Engineer: The target is the bacterial ribonuclease VapC: MIAVDTNVLVRYLTNDDVEQARKAMTVLAGPDVILLPHTVLLELEWVLRAAYDLPPETIHRSLLQVLGLANVQIEKADDVAKALSWYESGMDFADALHLALATGVDRLLTFDQRFVKAAKAQGLPVQHIPIPSD

The starting minibinder is: MLTKEEYIKKIRANFGNSNLASFFIVKIQSTPDDELAETYKELMELGHDILKEGGDEHLFTEADLQKFLASVPN

Analyst: All structures and binding effects here are computed predictions, not experimental measurements.

Engineer: Is the binder weaker or stronger with I50→V and E53→M?

Analyst: Weaker, by prediction, so the start remains the incumbent, our best design so far. On binder helix 3, I50 rests against target R61, L64 and Q65, while E53 forms a salt bridge with R61. Both replacements reach only Q65. Either the reduced packing or the missing charge pair could be responsible.

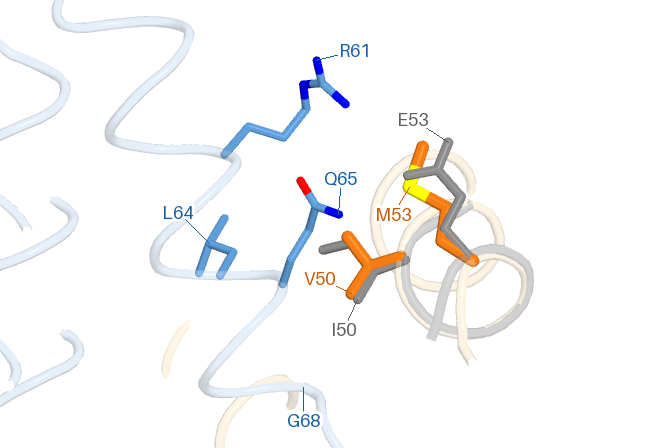
Binder swaps I50→V and E53→M, with old side chains gray, new ones orange, and target R61, L64 and Q65 blue. Throughout, dashed lines are the polar contacts of just the one model drawn; the text goes by what most predictions agree on, which may be fewer bonds.

Engineer: G54→N would impair recognition of the target. True?

Analyst: Not true; predicted recognition improves greatly, and this design becomes the incumbent. The helix 3 glycine only grazes target Y12, Q65 and L69. Asparagine hydrogen-bonds to Y12 and to both the side chain and backbone of Q65, and lies against L69. Its amide can donate and accept hydrogen bonds, which probably suits this polar spot, although binder L20 loses contact with target L64.

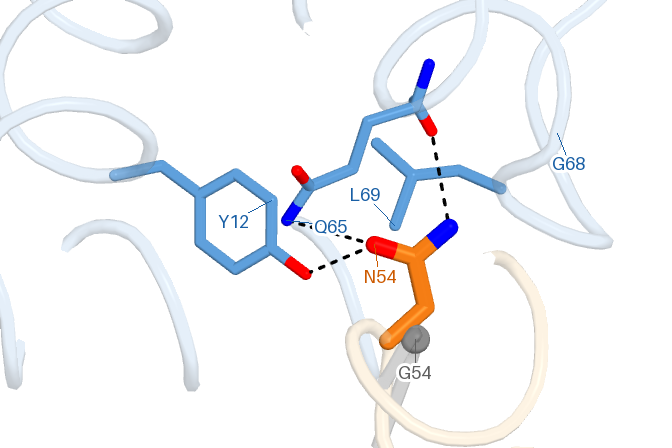
Binder swap G54→N beside target Y12, Q65, G68 and L69.

Engineer: What would you expect from N19→I with S22→R?

Analyst: Expect weaker binding, likely. On binder helix 2, N19 hydrogen-bonds to the backbone of target L67 and V72. Isoleucine touches target L67 and I74, but its side chain cannot make those bonds. Arginine at 22 trades a hydrogen bond to target D78 for a salt bridge. This design alone cannot separate the effects.

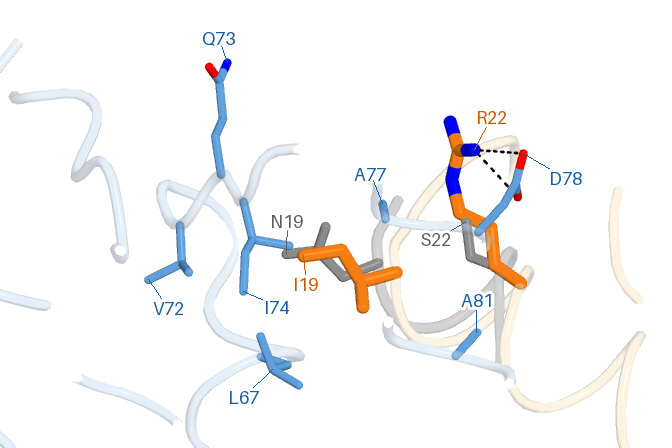
Binder swaps N19→I and S22→R near target L67, V72, I74 and D78.

Engineer: Any binding benefit from D33→E?

Analyst: No predicted benefit, no harm, and the incumbent stays. Neither acid at this binder loop position makes lasting contact with the target.

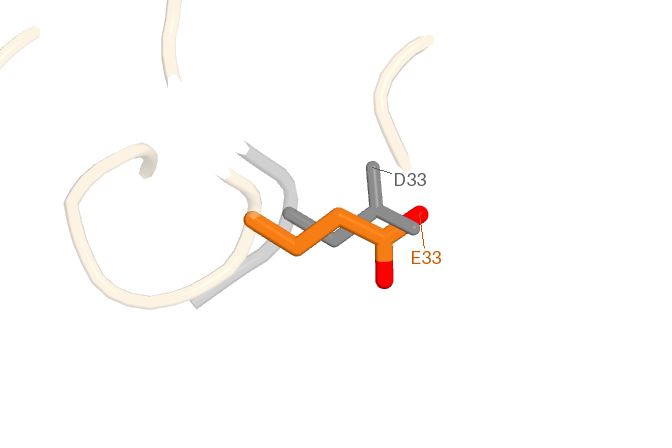
Binder swap D33→E, with no target residue close enough to draw.

Engineer: Weaker or stronger with N19→W and L46→E?

Analyst: Much weaker in the prediction. Tryptophan spreads across target L64, L67, A77, V80, A81 and L84 and bonds to the A77 backbone, but gives up asparagine's backbone bonds. On binder helix 3, L46 leans on target R61, whereas glutamate hardly reaches it despite the opposite charge. Either swap may be costly, and the broader contact does not rescue the pair.

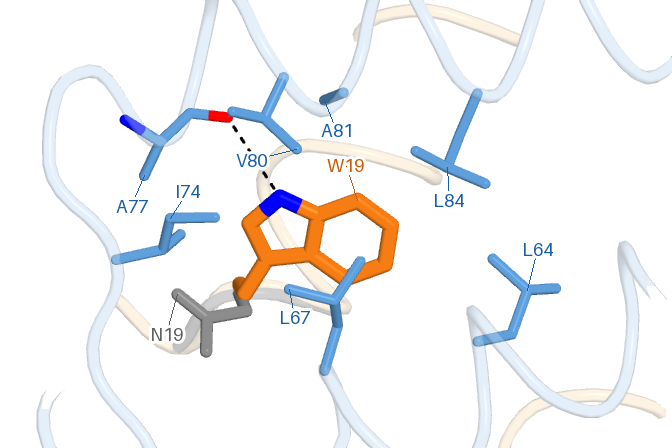
Binder swap N19→W among target L64, L67, A77, V80, A81 and L84.

Engineer: K27→D with N54→H would impair recognition. True?

Analyst: True, predicted recognition is severely impaired. K27 on binder helix 2 forms a salt bridge with target E88, and aspartate puts a negative charge beside that acid. Histidine at 54 keeps the hydrogen bonds to target Y12 and Q65. Repulsion is thus the likelier cause, though the histidine may contribute.

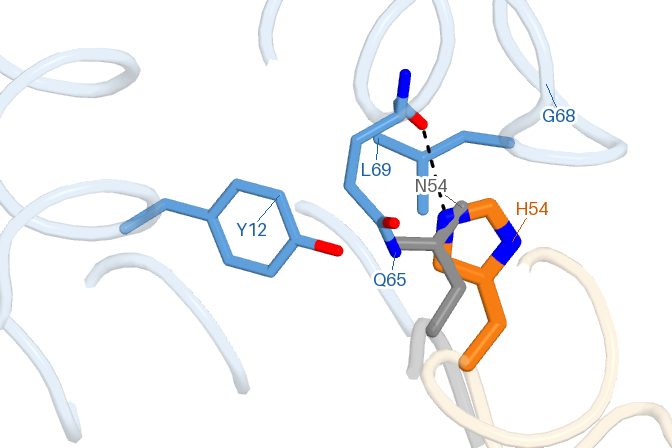
Binder swap N54→H beside target Y12, Q65, G68 and L69.

Engineer: What should I expect if the binder carries L20→E?

Analyst: Expect much weaker binding, probably. Both side chains sit on helix 2 against target G68, so the contacts alone don't explain it. Plausibly, glutamate's charge is partly shielded from water there, with no partner to compensate.

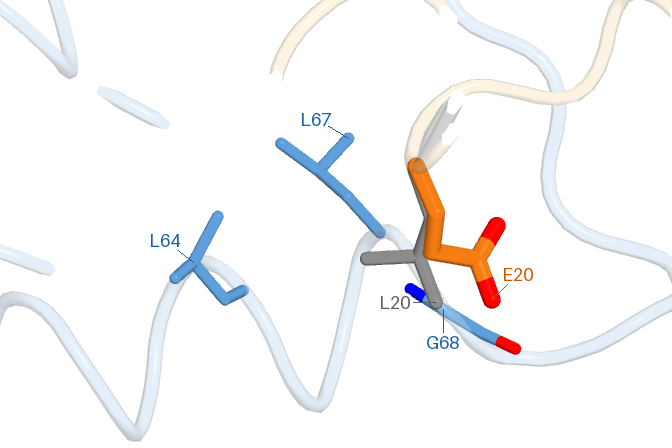
Binder swap L20→E near target L64, L67 and G68.

Engineer: Any binding benefit from L20→H?

Analyst: None; it's a predicted liability. Histidine stays against target G68 and adds a hydrogen bond to the backbone of target L64. Taken with the glutamate result, this suggests that the patch prefers a nonpolar side chain and tolerates a negative charge least.

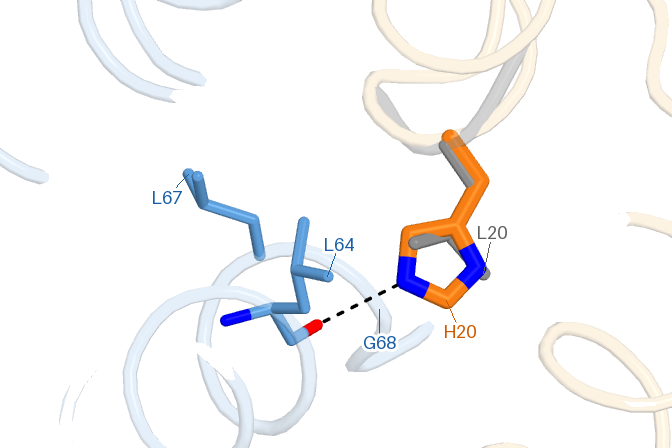
Binder swap L20→H near target L64, L67 and G68.

Engineer: Does D49→K make the binder weaker or stronger?

Analyst: Neither, as modelled, so it isn't kept. The helix 3 aspartate only brushes target R61, and lysine brings a like charge near it. There is probably little attraction to lose, and a flexible lysine may turn toward water.

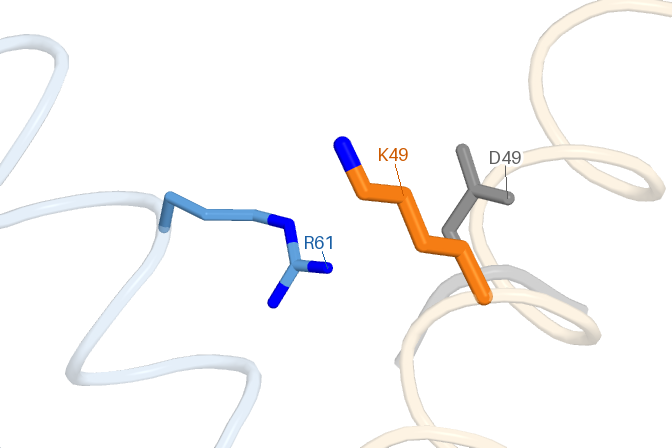
Binder swap D49→K beside target R61.

Engineer: L46→W would impair recognition. True?

Analyst: True, according to the prediction. Tryptophan extends leucine's contact with target R61 to H60 and L64, but binder I50 loses its own contact with R61. The bulky ring may disturb its neighbour's fit on helix 3.

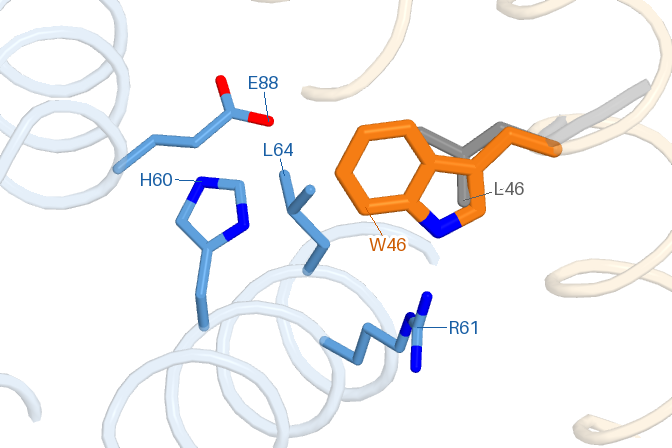
Binder swap L46→W near target H60, R61 and L64.

Engineer: What would you expect from N19→M plus D49→G?

Analyst: Expect weaker binding, likely. Methionine lies against target L67, A77, V80 and A81 without asparagine's backbone bonds, and binder S22 slips off target A77. Position 49 only skims target R61 either way, but glycine could loosen the binder's helix, so the cause remains uncertain.

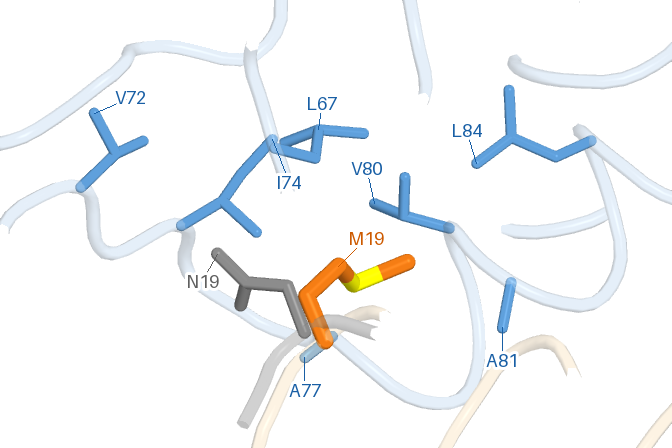
Binder swap N19→M among target L67, V72, A77, V80 and A81.

Engineer: Any binding benefit from S22→R alone?

Analyst: No benefit and no harm are predicted, so serine stays. Arginine preserves the packing with target A77 and D78, and its salt bridge to D78 seems an even trade for serine's hydrogen bond. That points to N19→I as the costly part of their earlier pairing.

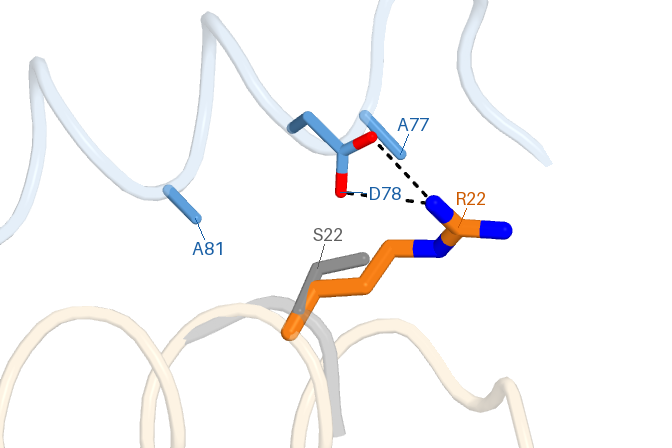
Binder swap S22→R beside target A77, D78 and A81.

Engineer: Weaker or stronger with F23→Y and D56→L?

Analyst: Stronger, by prediction, and both join N54 in the new incumbent. On binder helix 2, tyrosine retains the ring's contacts with target H60, L64, A81, L84 and S85, while its hydroxyl bonds to H60 and E88. In a binder loop, D56 scarcely meets target A70, whereas leucine settles against nonpolar L69 and A70. Either swap could supply the gain, which comes despite binder N19 losing its bond to the target L67 backbone.

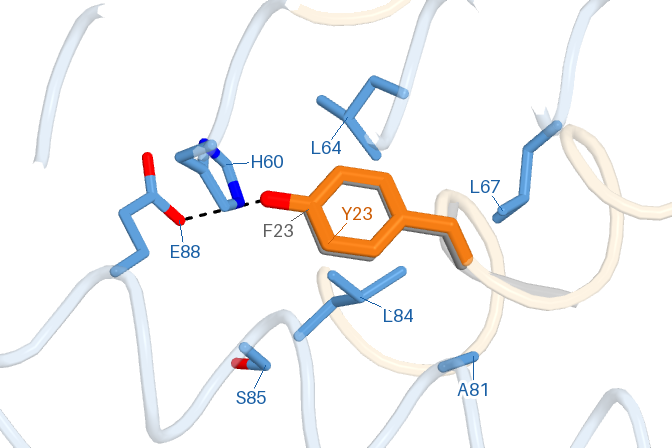
Binder swap F23→Y among target H60, L64, A81, L84, S85 and E88.

Engineer: N17→D would impair recognition. True?

Analyst: Not true; predicted recognition stays steady, and the incumbent is unchanged. This binder loop position has no stable target contact with or without the charge.

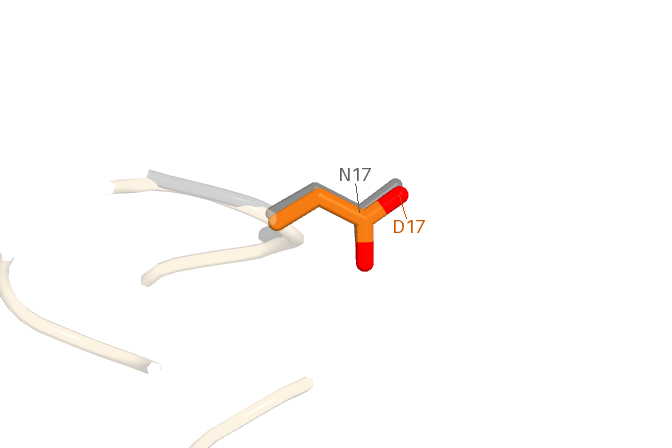
Binder swap N17→D, with no target residue near enough to show.

Engineer: What would you expect with T31→A?

Analyst: Expect roughly unchanged binding, so threonine stays. Neither residue engages the target consistently from this binder loop, which may be why the hydroxyl is dispensable.

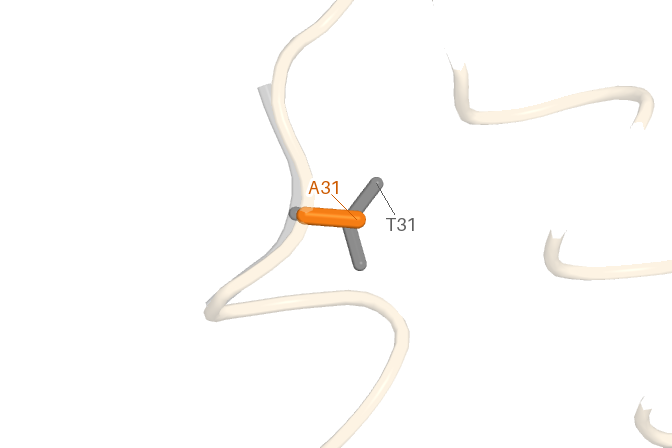
Binder swap T31→A, with no target residue within drawing range.

Engineer: Any binding benefit from Y23→L?

Analyst: None; it's a computed liability. Leucine still meets target L64, A81 and L84 and adds L67, but loses the hydrogen bonds to H60 and E88. Binder N19 regains its bond to the target L67 backbone, while both N19 and L20 lose some packing. Nonpolar contact alone seems unable to replace the ring and its hydroxyl.

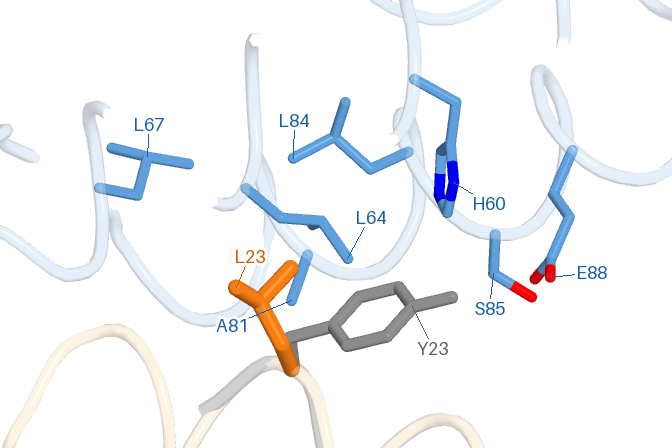
Binder swap Y23→L among target H60, L64, L67, A81, L84 and E88.

Engineer: Is the binder weaker or stronger with S22→V and Y23→M?

Analyst: Weaker, as modelled. Valine remains against target A77 and D78 but cannot hydrogen-bond to D78. Methionine touches target L64, L67, A77 and A81, giving up tyrosine's links to H60, L84, S85 and E88. This resembles the leucine result, though valine may share the cost.

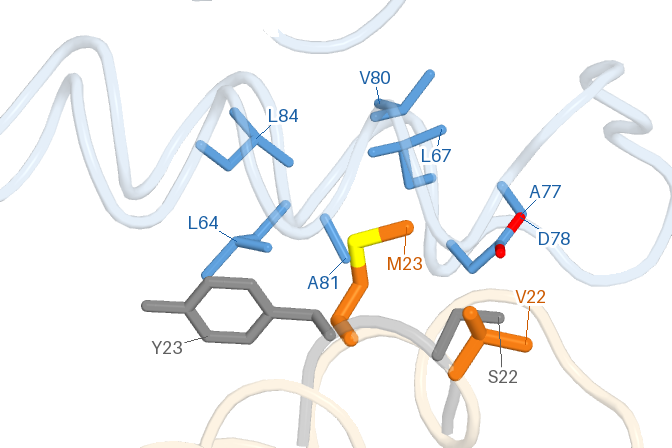
Binder swaps S22→V and Y23→M near target L64, L67, A77, D78 and A81.

Engineer: N19→I with K27→S would impair recognition. True?

Analyst: True, predicted recognition suffers. Isoleucine gains contact with target A77 but drops the bond to the V72 backbone, and serine at 27 loses the salt bridge to target E88. Binder S22 also stops packing against target A77 and D78. Both missing polar links could matter, in unknown proportions.

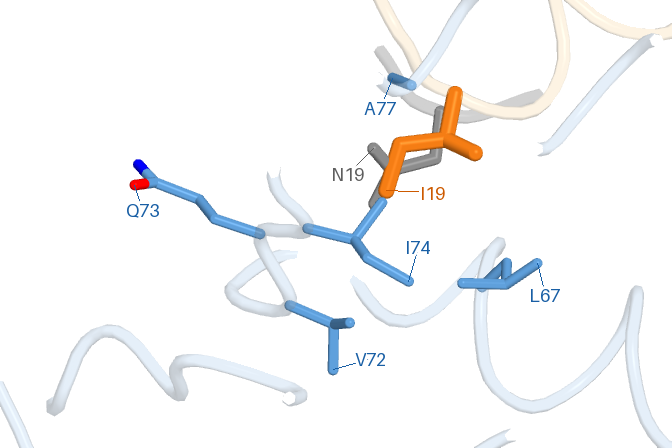
Binder swap N19→I beside target L67, V72, I74 and A77.

Engineer: What would you expect if the binder carries F68→A?

Analyst: Expect stronger binding, probably, making this the incumbent. The position lies on binder helix 4, and neither the outgoing phenylalanine nor the alanine holds a steady contact with the target. The contacts don't explain the gain.

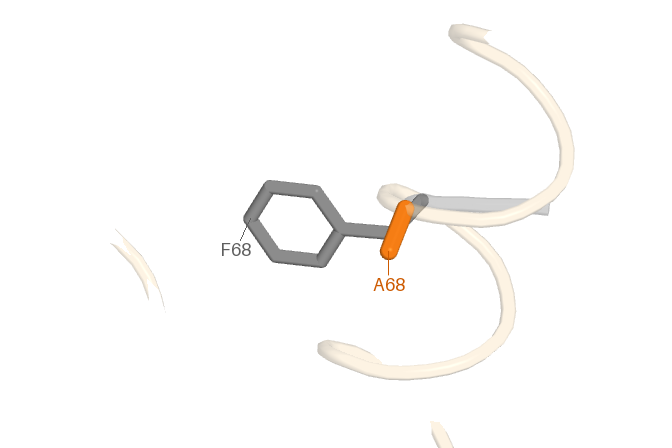
Binder swap F68→A, with no target residue close enough to appear.

Engineer: Which design is best overall?

Analyst: The one carrying G54→N, F23→Y, D56→L and F68→A: MLTKEEYIKKIRANFGNSNLASYFIVKIQSTPDDELAETYKELMELGHDILKENGLEHLFTEADLQKALASVPN

It is predicted to bind far better than the start, and its interface is modelled with confidence.

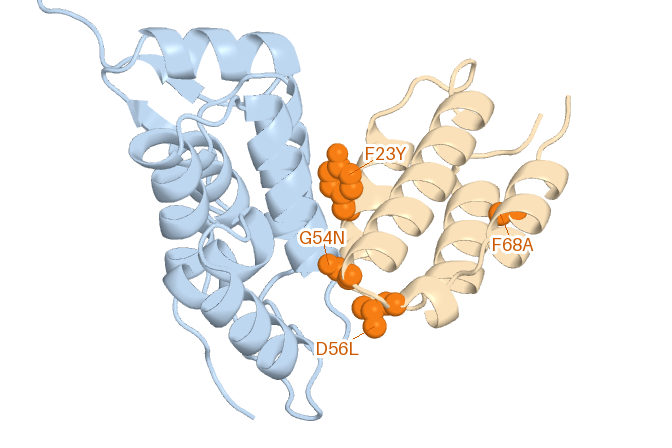
The whole final complex, with the target pale blue, the binder pale orange and side chains that differ from the start as orange spheres.

Engineer: What does this target want from a binder?

Analyst: The predictions favor nonpolar packing from binder helices 2 and 3, combined with well-placed hydrogen bonds. The clearest case is asparagine at 54, bonding to target Y12, Q65 and nearby backbone. On helix 2, they favor asparagine at 19 for the target V72 backbone, leucine at 20 against target L67 and G68, and tyrosine at 23, with its ring against target L64 and L84 and its hydroxyl reaching H60 and E88. Serine or arginine serves at 22, facing target D78.

Support for other positions comes only from paired swaps: binder K27 opposite target E88, binder I50 and E53 around target R61, and binder L56 against target L69 and A70. Binder V26 touches target A81 and K82 but is never varied. Away from the interface, alanine is favored at binder position 68, while the loop swaps at 17, 31 and 33 make little difference.

In the binder, the predictions argue against glutamate or histidine at 20, tryptophan in place of leucine at 46, and removing the ring at 23. They probably also disfavor an acid at 27 and hydrophobic replacements at 19, where extra contact appears to be a poor trade for asparagine's hydrogen bonding.